Biochemist: A phenylalanine sits amid the helical site on our target, prefoldin subunit 1 from Neoptera. How does the minibinder meet it?

The target sequence is: MAKPVDLELKKAFVELHQKMLETSEKIQIIDSQIDVLKRVMQHVDITQREISTFPPATKTYESVGRMFLLTNLSEVKNNLKIRESMLNTRTSELEKSKQHLEKNLKESEDNIREMVKQKKEQKAD

The starting binder is: MSRRLRRAFAAAARALARGGGSESSIEAIVEAFLAYFMELFSGGPLTKDERRRTQELVELFLNVEDEDEFIEAEEEAMEAIEEVRRRARRERR

Predicted complex (target, then binder):
């Protein structure tokens, strides 16, 4: 009596299972990093909205380590824009990495289906 | 539980009852296993104990030769999925 699943298919399924274990852990780390970045972006957005209500000549202080530096409002606004751009870029890079991992899993699944089709066609002859 | 998964398992069990090793048995088992994988990982990463259990289940599924062995593997797979889903619900924020 021949086994329904041959050795070639068995190896493919074992590899898929291992890849899914590894990919799930990598995605969890990426999602955690994205969550942190989104929380920081929320604080940046709130600060930008608060500062937008200030008179143009308002004097402000920025925290630099344990020191406070007097900084004009225009420079504060510009620094927040730069920080927002950096956060968006990093978040986009992480999302692309996640999509790549998901695509890789899909390709492995499709490969197994193709293996089954080829075996089915060979037996029909 | 997932209707898709139950349907796939039932199809594989019926194919094995007709005499495992046929082309329809292979296709049905493959689709059941793929449905199982989708269900298992839908809740995110597995714990260390869950990984050990699913590794053992993968080997059990892949060595099935008849309907009785498949039904035993199916029962353990359904239990493992239910435990993963219960844990995932408890951890939802």
């Amino acid at each position: 009596m021949a086994k329904p699943v041959d050795l070639e298919l068995k190896k493919a399924f074992v590899e898929l299972h291992q890849k899914m274990l590894e990919t799930s852990e990598k995605i969890q780390i990426i999602d955690s990093q994205i969550d942190v970045l989104k929380r920081v972006m929320q604080h940046v957005d709130i600060t930008q909205r608060e500062i937008s209500t200030f008179p143009p000549a308002t004097k402000t202080y920025e925290s630099v380590g344990r020191m406070f530096l007097l900084t004009n409002l225009s420079e504060v606004k510009n620094n927040l824009k730069i920080r927002e751009s950096m956060l968006n870029t990093r978040t986009s890079e992480l999302e692309k990495s996640k999509q790549h991992l998901e695509k890789n899993l899909k390709e492995s699944e499709d490969n197994i289906r193709e293996m089954v089709k080829q075996k089915k066609e060979q037996k029909a002859d | 539980m997932s209707r898709r998964l139950r349907r796939a398992f039932a199809a594989a069990a019926r194919a094995l009852a007709r005499g495992g090793g046929s082309e329809s048995s292979i296709e049905a088992i493959v689709e059941a296993f793929l449905a199982y994988f989708m269900e298992l990982f839908s809740g995110g990463p597995l714990t260390k104990d869950e990984r050990r259990r699913t590794q053992e289940l993968v080997e059990l599924f892949l060595n099935v030769e008849d309907e009785d062995e498949f039904i035993e593997a199916e029962e353990e797979a359904m239990e493992a999925i239910e435990e993963v889903r219960r844990r995932a619900r408890r951890e939802r924020r």

Structural biologist: Every structure and binding change here is a computational prediction, not an observation. That residue, target Phe13, touches Val30, Phe33 and Leu34 from binder helix 2 and Leu62 from helix 3. Further along, binder Phe37 and Phe41 lie against target His17 and Met20, and salt bridges flank this patch.

Biochemist: What does Phe41His/Glu59His do, in binder helices 2 and 3?

Structural biologist: Predicted affinity falls sharply. Phe41 covers target His17, Met20, Leu21 and Ser24, while Glu59 only grazes target Val14. The variant has no reliable pose. A polar histidine probably suits that largely greasy surface poorly, though the two edits cannot be separated.

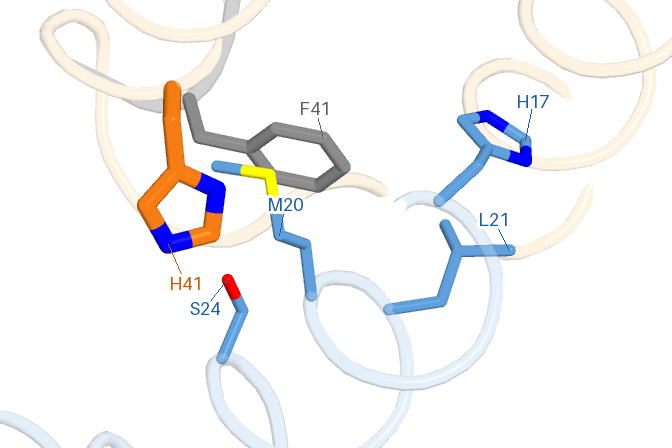
Phe41His is overlaid on the earlier pose, with the old side chain gray, the new one orange, and target His17, Met20, Leu21 and Ser24 blue. In every panel, a dashed line is a polar contact in that particular model; the description keeps to bonds found in a majority of the models.

Biochemist: And Glu65Met, in the loop after helix 3?

Structural biologist: The modelled interaction gets much weaker. Glu65 rests against target Lys3, and with methionine the binder cannot be placed confidently. Losing a negative charge near lysine may matter, but that contact hardly explains so large a drop.

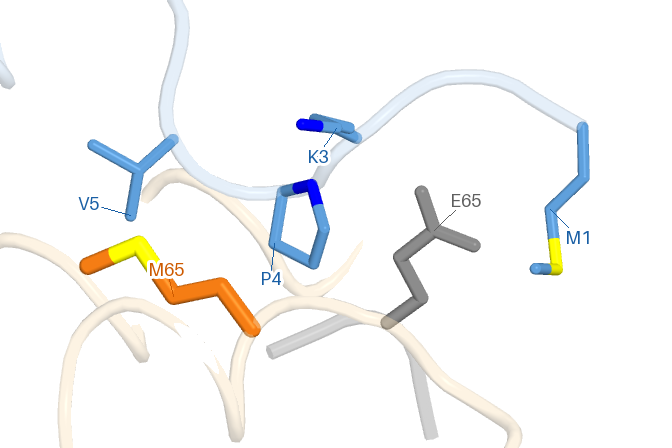
Glu65Met is overlaid on the earlier pose beside target Met1, Lys3, Pro4 and Val5.

Biochemist: What about Gly21Leu/Asn63Trp, in the first loop and helix 3?

Structural biologist: The pair is predicted to be strongly deleterious. Gly21 brushes target Ala2, Pro4 and Lys123, and Asn63 hydrogen-bonds to target Lys3 and Lys10. The new contacts are uncertain; added bulk at either position, or losing those bonds, could be responsible.

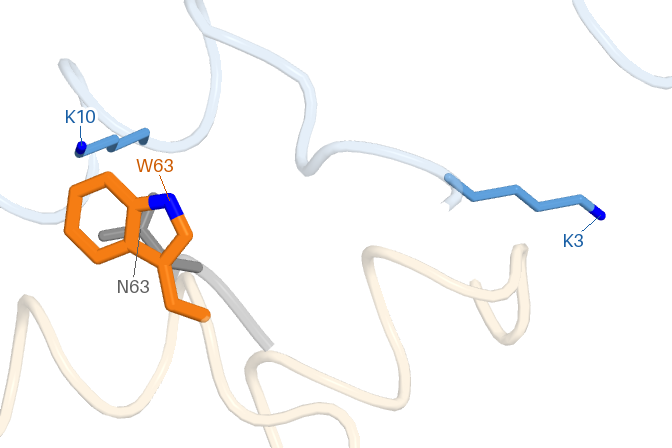
Asn63Trp is shown with target Lys3 and Lys10.

Biochemist: And Asn63Val alone?

Structural biologist: Predicted affinity falls, and no dependable pose emerges. Valine's side chain cannot hydrogen-bond to the target lysines, which suggests that this spot prefers a polar partner.

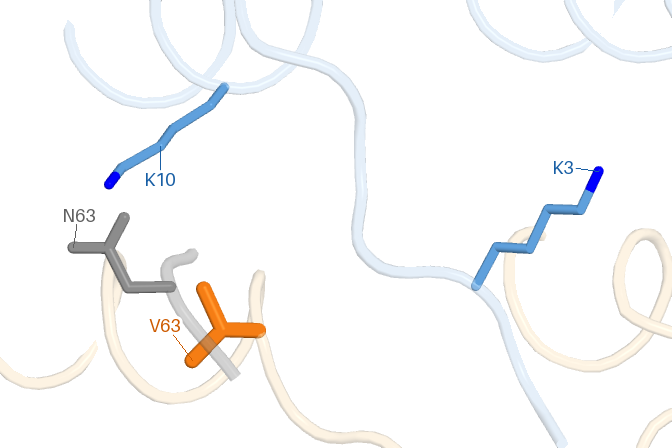
Asn63Val appears beside target Lys3 and Lys10.

Biochemist: How does Glu23Gln/Glu65Arg fare, pairing a helix 2 edit with a loop edit?

Structural biologist: It is predicted to destabilize the complex. Glu23 lies against target Lys120 and Lys123, and Glu65 against target Lys3. The variant's placement is unresolved, but making the binder more positive beside these lysines plausibly costs attraction.

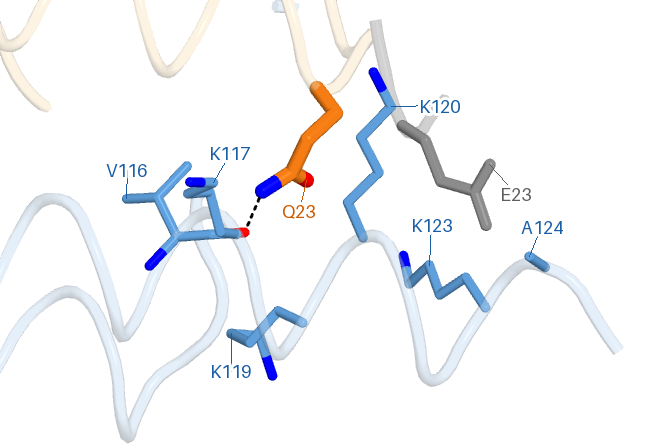
Glu23Gln is shown with target residues including Lys120 and Lys123.

Biochemist: What happens with Leu16Phe, in helix 1?

Structural biologist: The modelled interaction gets weaker. Leu16 only skims target Pro4, and there is no trustworthy pose with phenylalanine, so the contacts leave this unexplained.

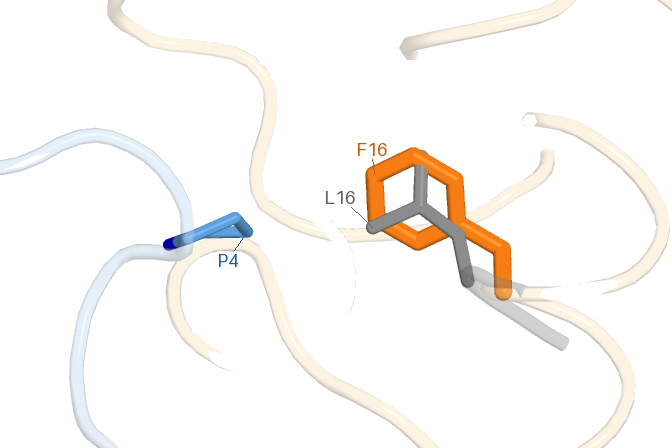
Leu16Phe is overlaid on the earlier pose near target Pro4.

Biochemist: And Phe33Leu, in helix 2?

Structural biologist: Predicted affinity rises, and this variant replaces the starting binder as the best design so far. Leucine still touches target Phe13, but the binder shifts. Its Ile26 moves from target Pro4 to Leu9, and its Glu23 gains a salt bridge to target Lys123, while its Arg51 loses one to target Glu25. The smaller side chain may let the helices settle more comfortably.

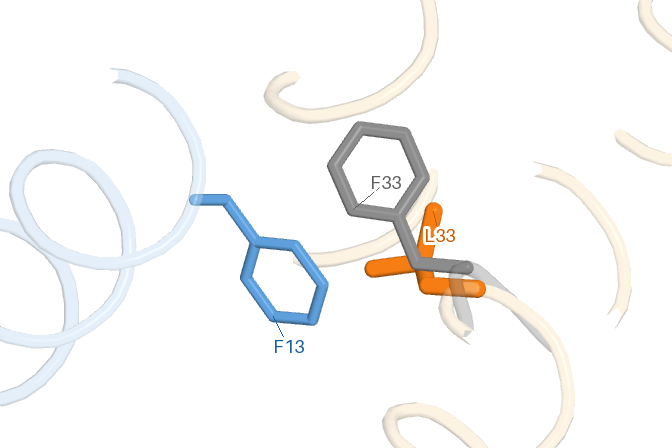
Phe33Leu is shown against target Phe13.

Biochemist: With Leu33 kept, what does Phe41Val do?

Structural biologist: It is predicted to destabilize the complex severely. The ring spans target His17, Met20 and Leu21, whereas valine scarcely reaches Met20. The pose moves, and binder Arg51 and Thr54 lose their packing against His17. Being hydrophobic is apparently insufficient here without the reach.

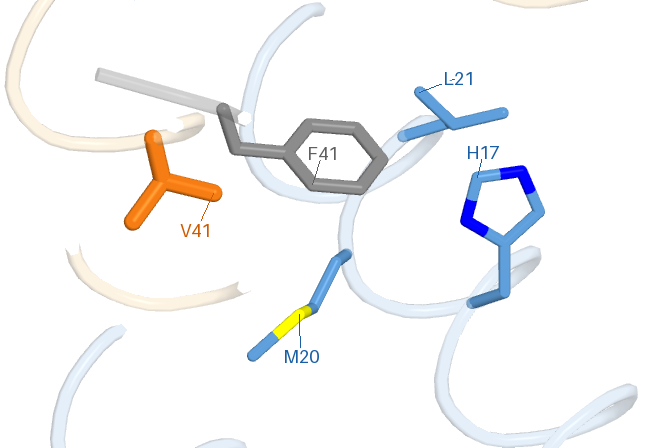
Phe41Val appears with target His17, Met20 and Leu21.

Biochemist: What about Val58Ile, in helix 3?

Structural biologist: That edit is predicted to be beneficial and joins Leu33 in the best design so far. Both side chains meet target Phe13, but now binder Leu62 also reaches that ring, and binder Leu40 touches target Met20. The extra carbon probably makes the packing snugger.

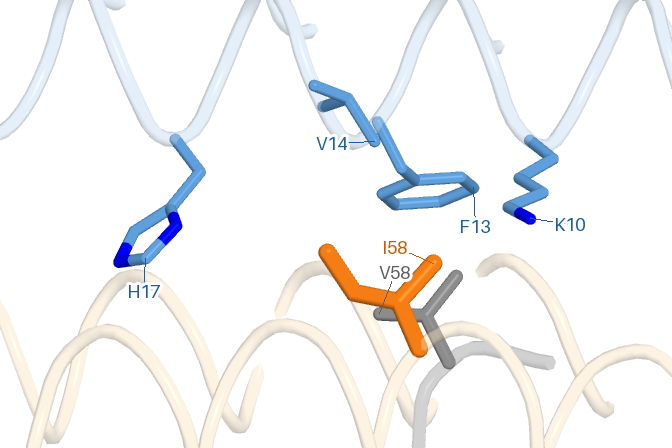
Val58Ile is shown among target Lys10, Phe13, Val14 and His17.

Biochemist: And Ile58Trp/Glu59Asp, side by side in that helix?

Structural biologist: Predicted affinity falls steeply. In the best design so far, Ile58 sits against target Phe13 and Glu59 forms a salt bridge with target Lys10. The variant finds no convincing arrangement. Tryptophan may be too bulky, aspartate too short, or both.

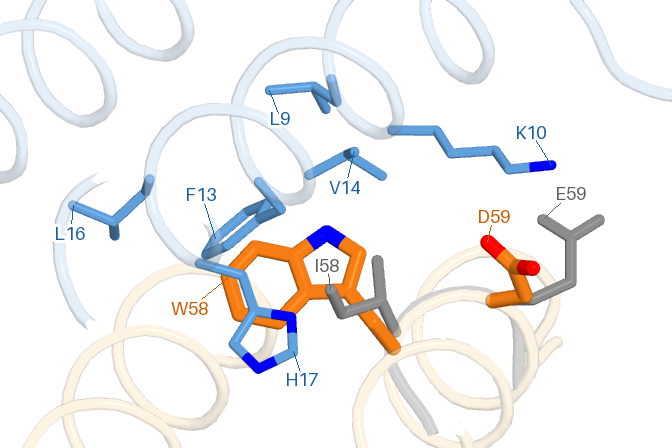
Ile58Trp/Glu59Asp is overlaid on the earlier pose near target Lys10, Phe13, Val14 and His17.

Biochemist: How about Leu62Phe, a turn further along?

Structural biologist: It is predicted to be about neutral, so Leu62 stays. Either residue contacts target Leu9, Lys10 and Phe13. Binder Phe41 and Ile58 gain packing against target His17, while binder Ile26 and Leu40 lose target Leu9 and Met20, respectively. Such gains and losses may cancel.

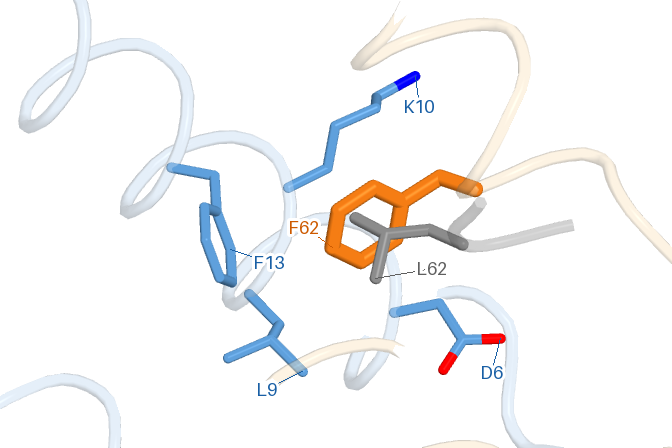
Leu62Phe appears with target Asp6, Leu9, Lys10 and Phe13.

Biochemist: What does Leu34Glu do, in helix 2?

Structural biologist: The modelled interaction gets far weaker. Leu34 lies against target Phe13, Glu109 and Arg113, and the variant cannot be positioned reliably. Although glutamate could pair with the arginine, it would probably bury a charge beside the ring and repel Glu109.

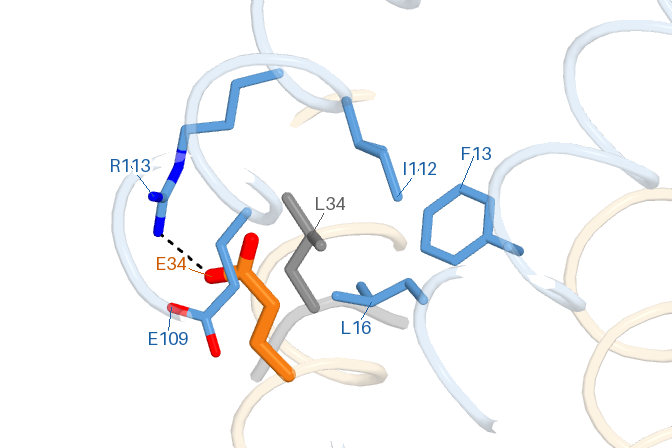
Leu34Glu is shown among target Phe13, Leu16, Glu109, Ile112 and Arg113.

Biochemist: And Leu62Ile?

Structural biologist: This edit is predicted to be deleterious. Isoleucine keeps target Lys10 and Phe13 but misses Leu9. Binder Ile26 also loses Leu9, and binder Glu23 loses its salt bridge to target Lys123. Since leucine and phenylalanine both reach Leu9, branching close to the backbone seems a poorer fit.

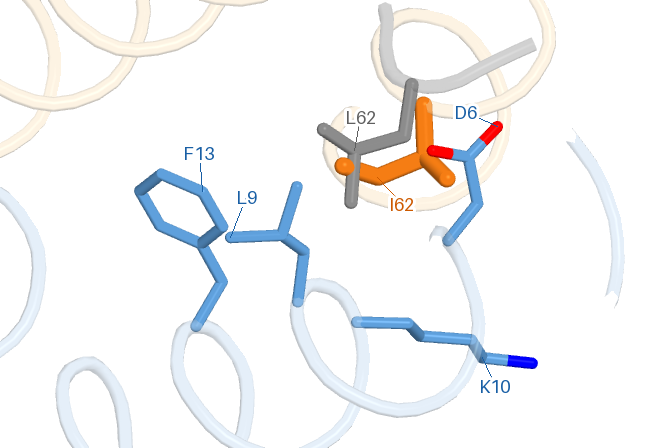
Leu62Ile appears beside target Asp6, Leu9, Lys10 and Phe13.

Biochemist: What comes of Ile26Leu/Ile58Phe, in helices 2 and 3?

Structural biologist: There is a large fall in predicted affinity. Leu26 keeps the contact with target Leu9, and Phe58 adds target Val14 to Phe13. However, binder Leu40 loses target Met20, and binder Phe41 loses target Thr23 and Leu105. The ring might disturb the packing, but the contacts do not clearly explain the drop, and neither edit is isolated.

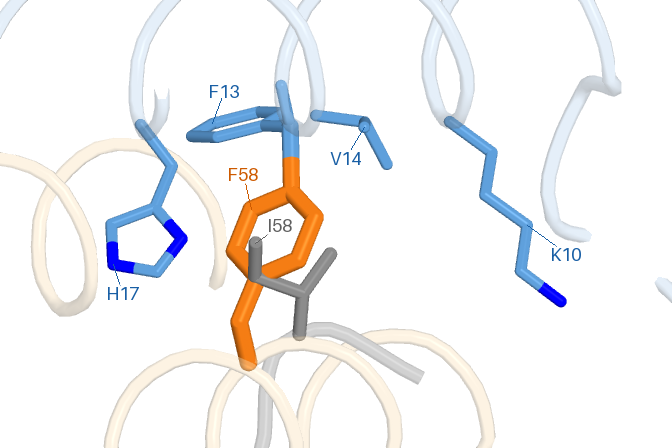
Ile58Phe is shown with target Lys10, Phe13, Val14 and His17.

Biochemist: And Thr54Ser/Asn63Asp, both in helix 3?

Structural biologist: Together they are predicted to stabilize the complex, and both enter the best design so far. Where Thr54 leans on target His17, serine hydrogen-bonds to it. Asn63 by now has no consistent partner, whereas aspartate forms a salt bridge with target Lys10, despite the like charge of target Asp6 nearby. Binder Phe41 and Ile58 also gain contact with His17, though binder Met38 leaves target Glu109. Either edit could supply the benefit.

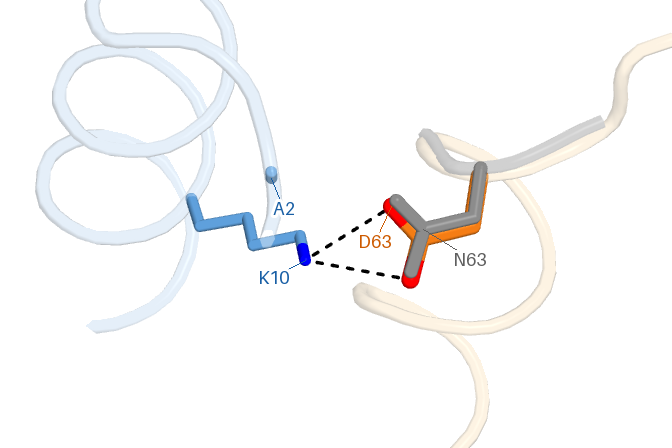
Asn63Asp appears with target Ala2 and Lys10.

Biochemist: What about Glu27Thr, in helix 2?

Structural biologist: The modelled interaction weakens greatly. Glu27 makes a salt bridge with target Lys120, while threonine touches target Val116 instead. The binder shifts, and its Glu23 and Glu31 lose their bridges to target Lys123 and Arg113. The long acidic side chain likely helps align this edge.

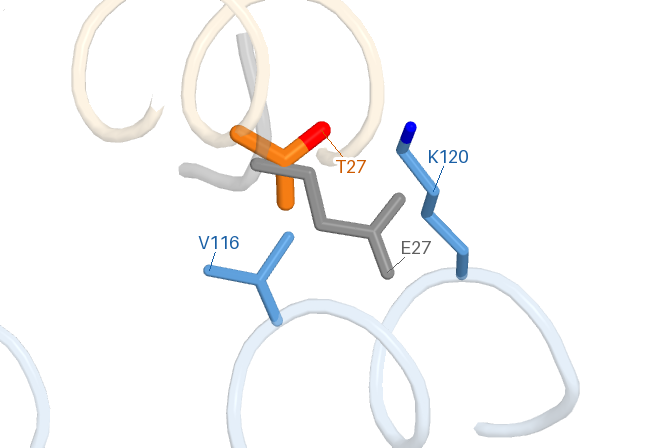
Glu27Thr is shown near target Val116 and Lys120, with the old binder overlaid on the new pose.

Biochemist: Which design comes out best overall?

Structural biologist: The one carrying Phe33Leu/Thr54Ser/Val58Ile/Asn63Asp. Its predicted affinity is far above the starting binder's, and its interface is modelled with confidence.

Its sequence is: MSRRLRRAFAAAARALARGGGSESSIEAIVEALLAYFMELFSGGPLTKDERRRSQELIELFLDVEDEDEFIEAEEEAMEAIEEVRRRARRERR

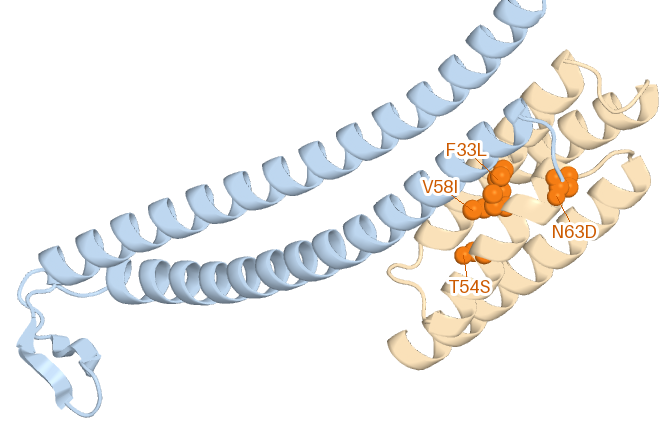
The final complex shows the target in pale blue and the binder in pale orange, with the changed side chains as orange spheres.

Biochemist: So what does this target want from a binder?

Structural biologist: The predictions favor closely fitted aliphatic side chains around target Phe13, supplied by binder Val30, Leu33, Leu34, Ile58 and Leu62, with Ile26 against target Leu9. Shape matters: leucine beats phenylalanine at 33, isoleucine beats valine at 58, and 62 tolerates phenylalanine better than isoleucine. Binder Phe37 and Phe41 provide broad rings over target His17 and Met20.

Around that core, the predictions favor acidic binder residues facing the target's positive charges: Glu27 with Lys120 especially, alongside Glu23 with Lys123 and Glu31 with Arg113. Binder Ser54 and Asp63, meeting target His17 and Lys10, are favored as a pair.

They disfavor shrinking binder Phe41, putting an acid at 34, or replacing the polar residues at 63 and 65 with hydrophobic ones. Aromatic residues at 58 also look risky, although they appear only alongside other edits.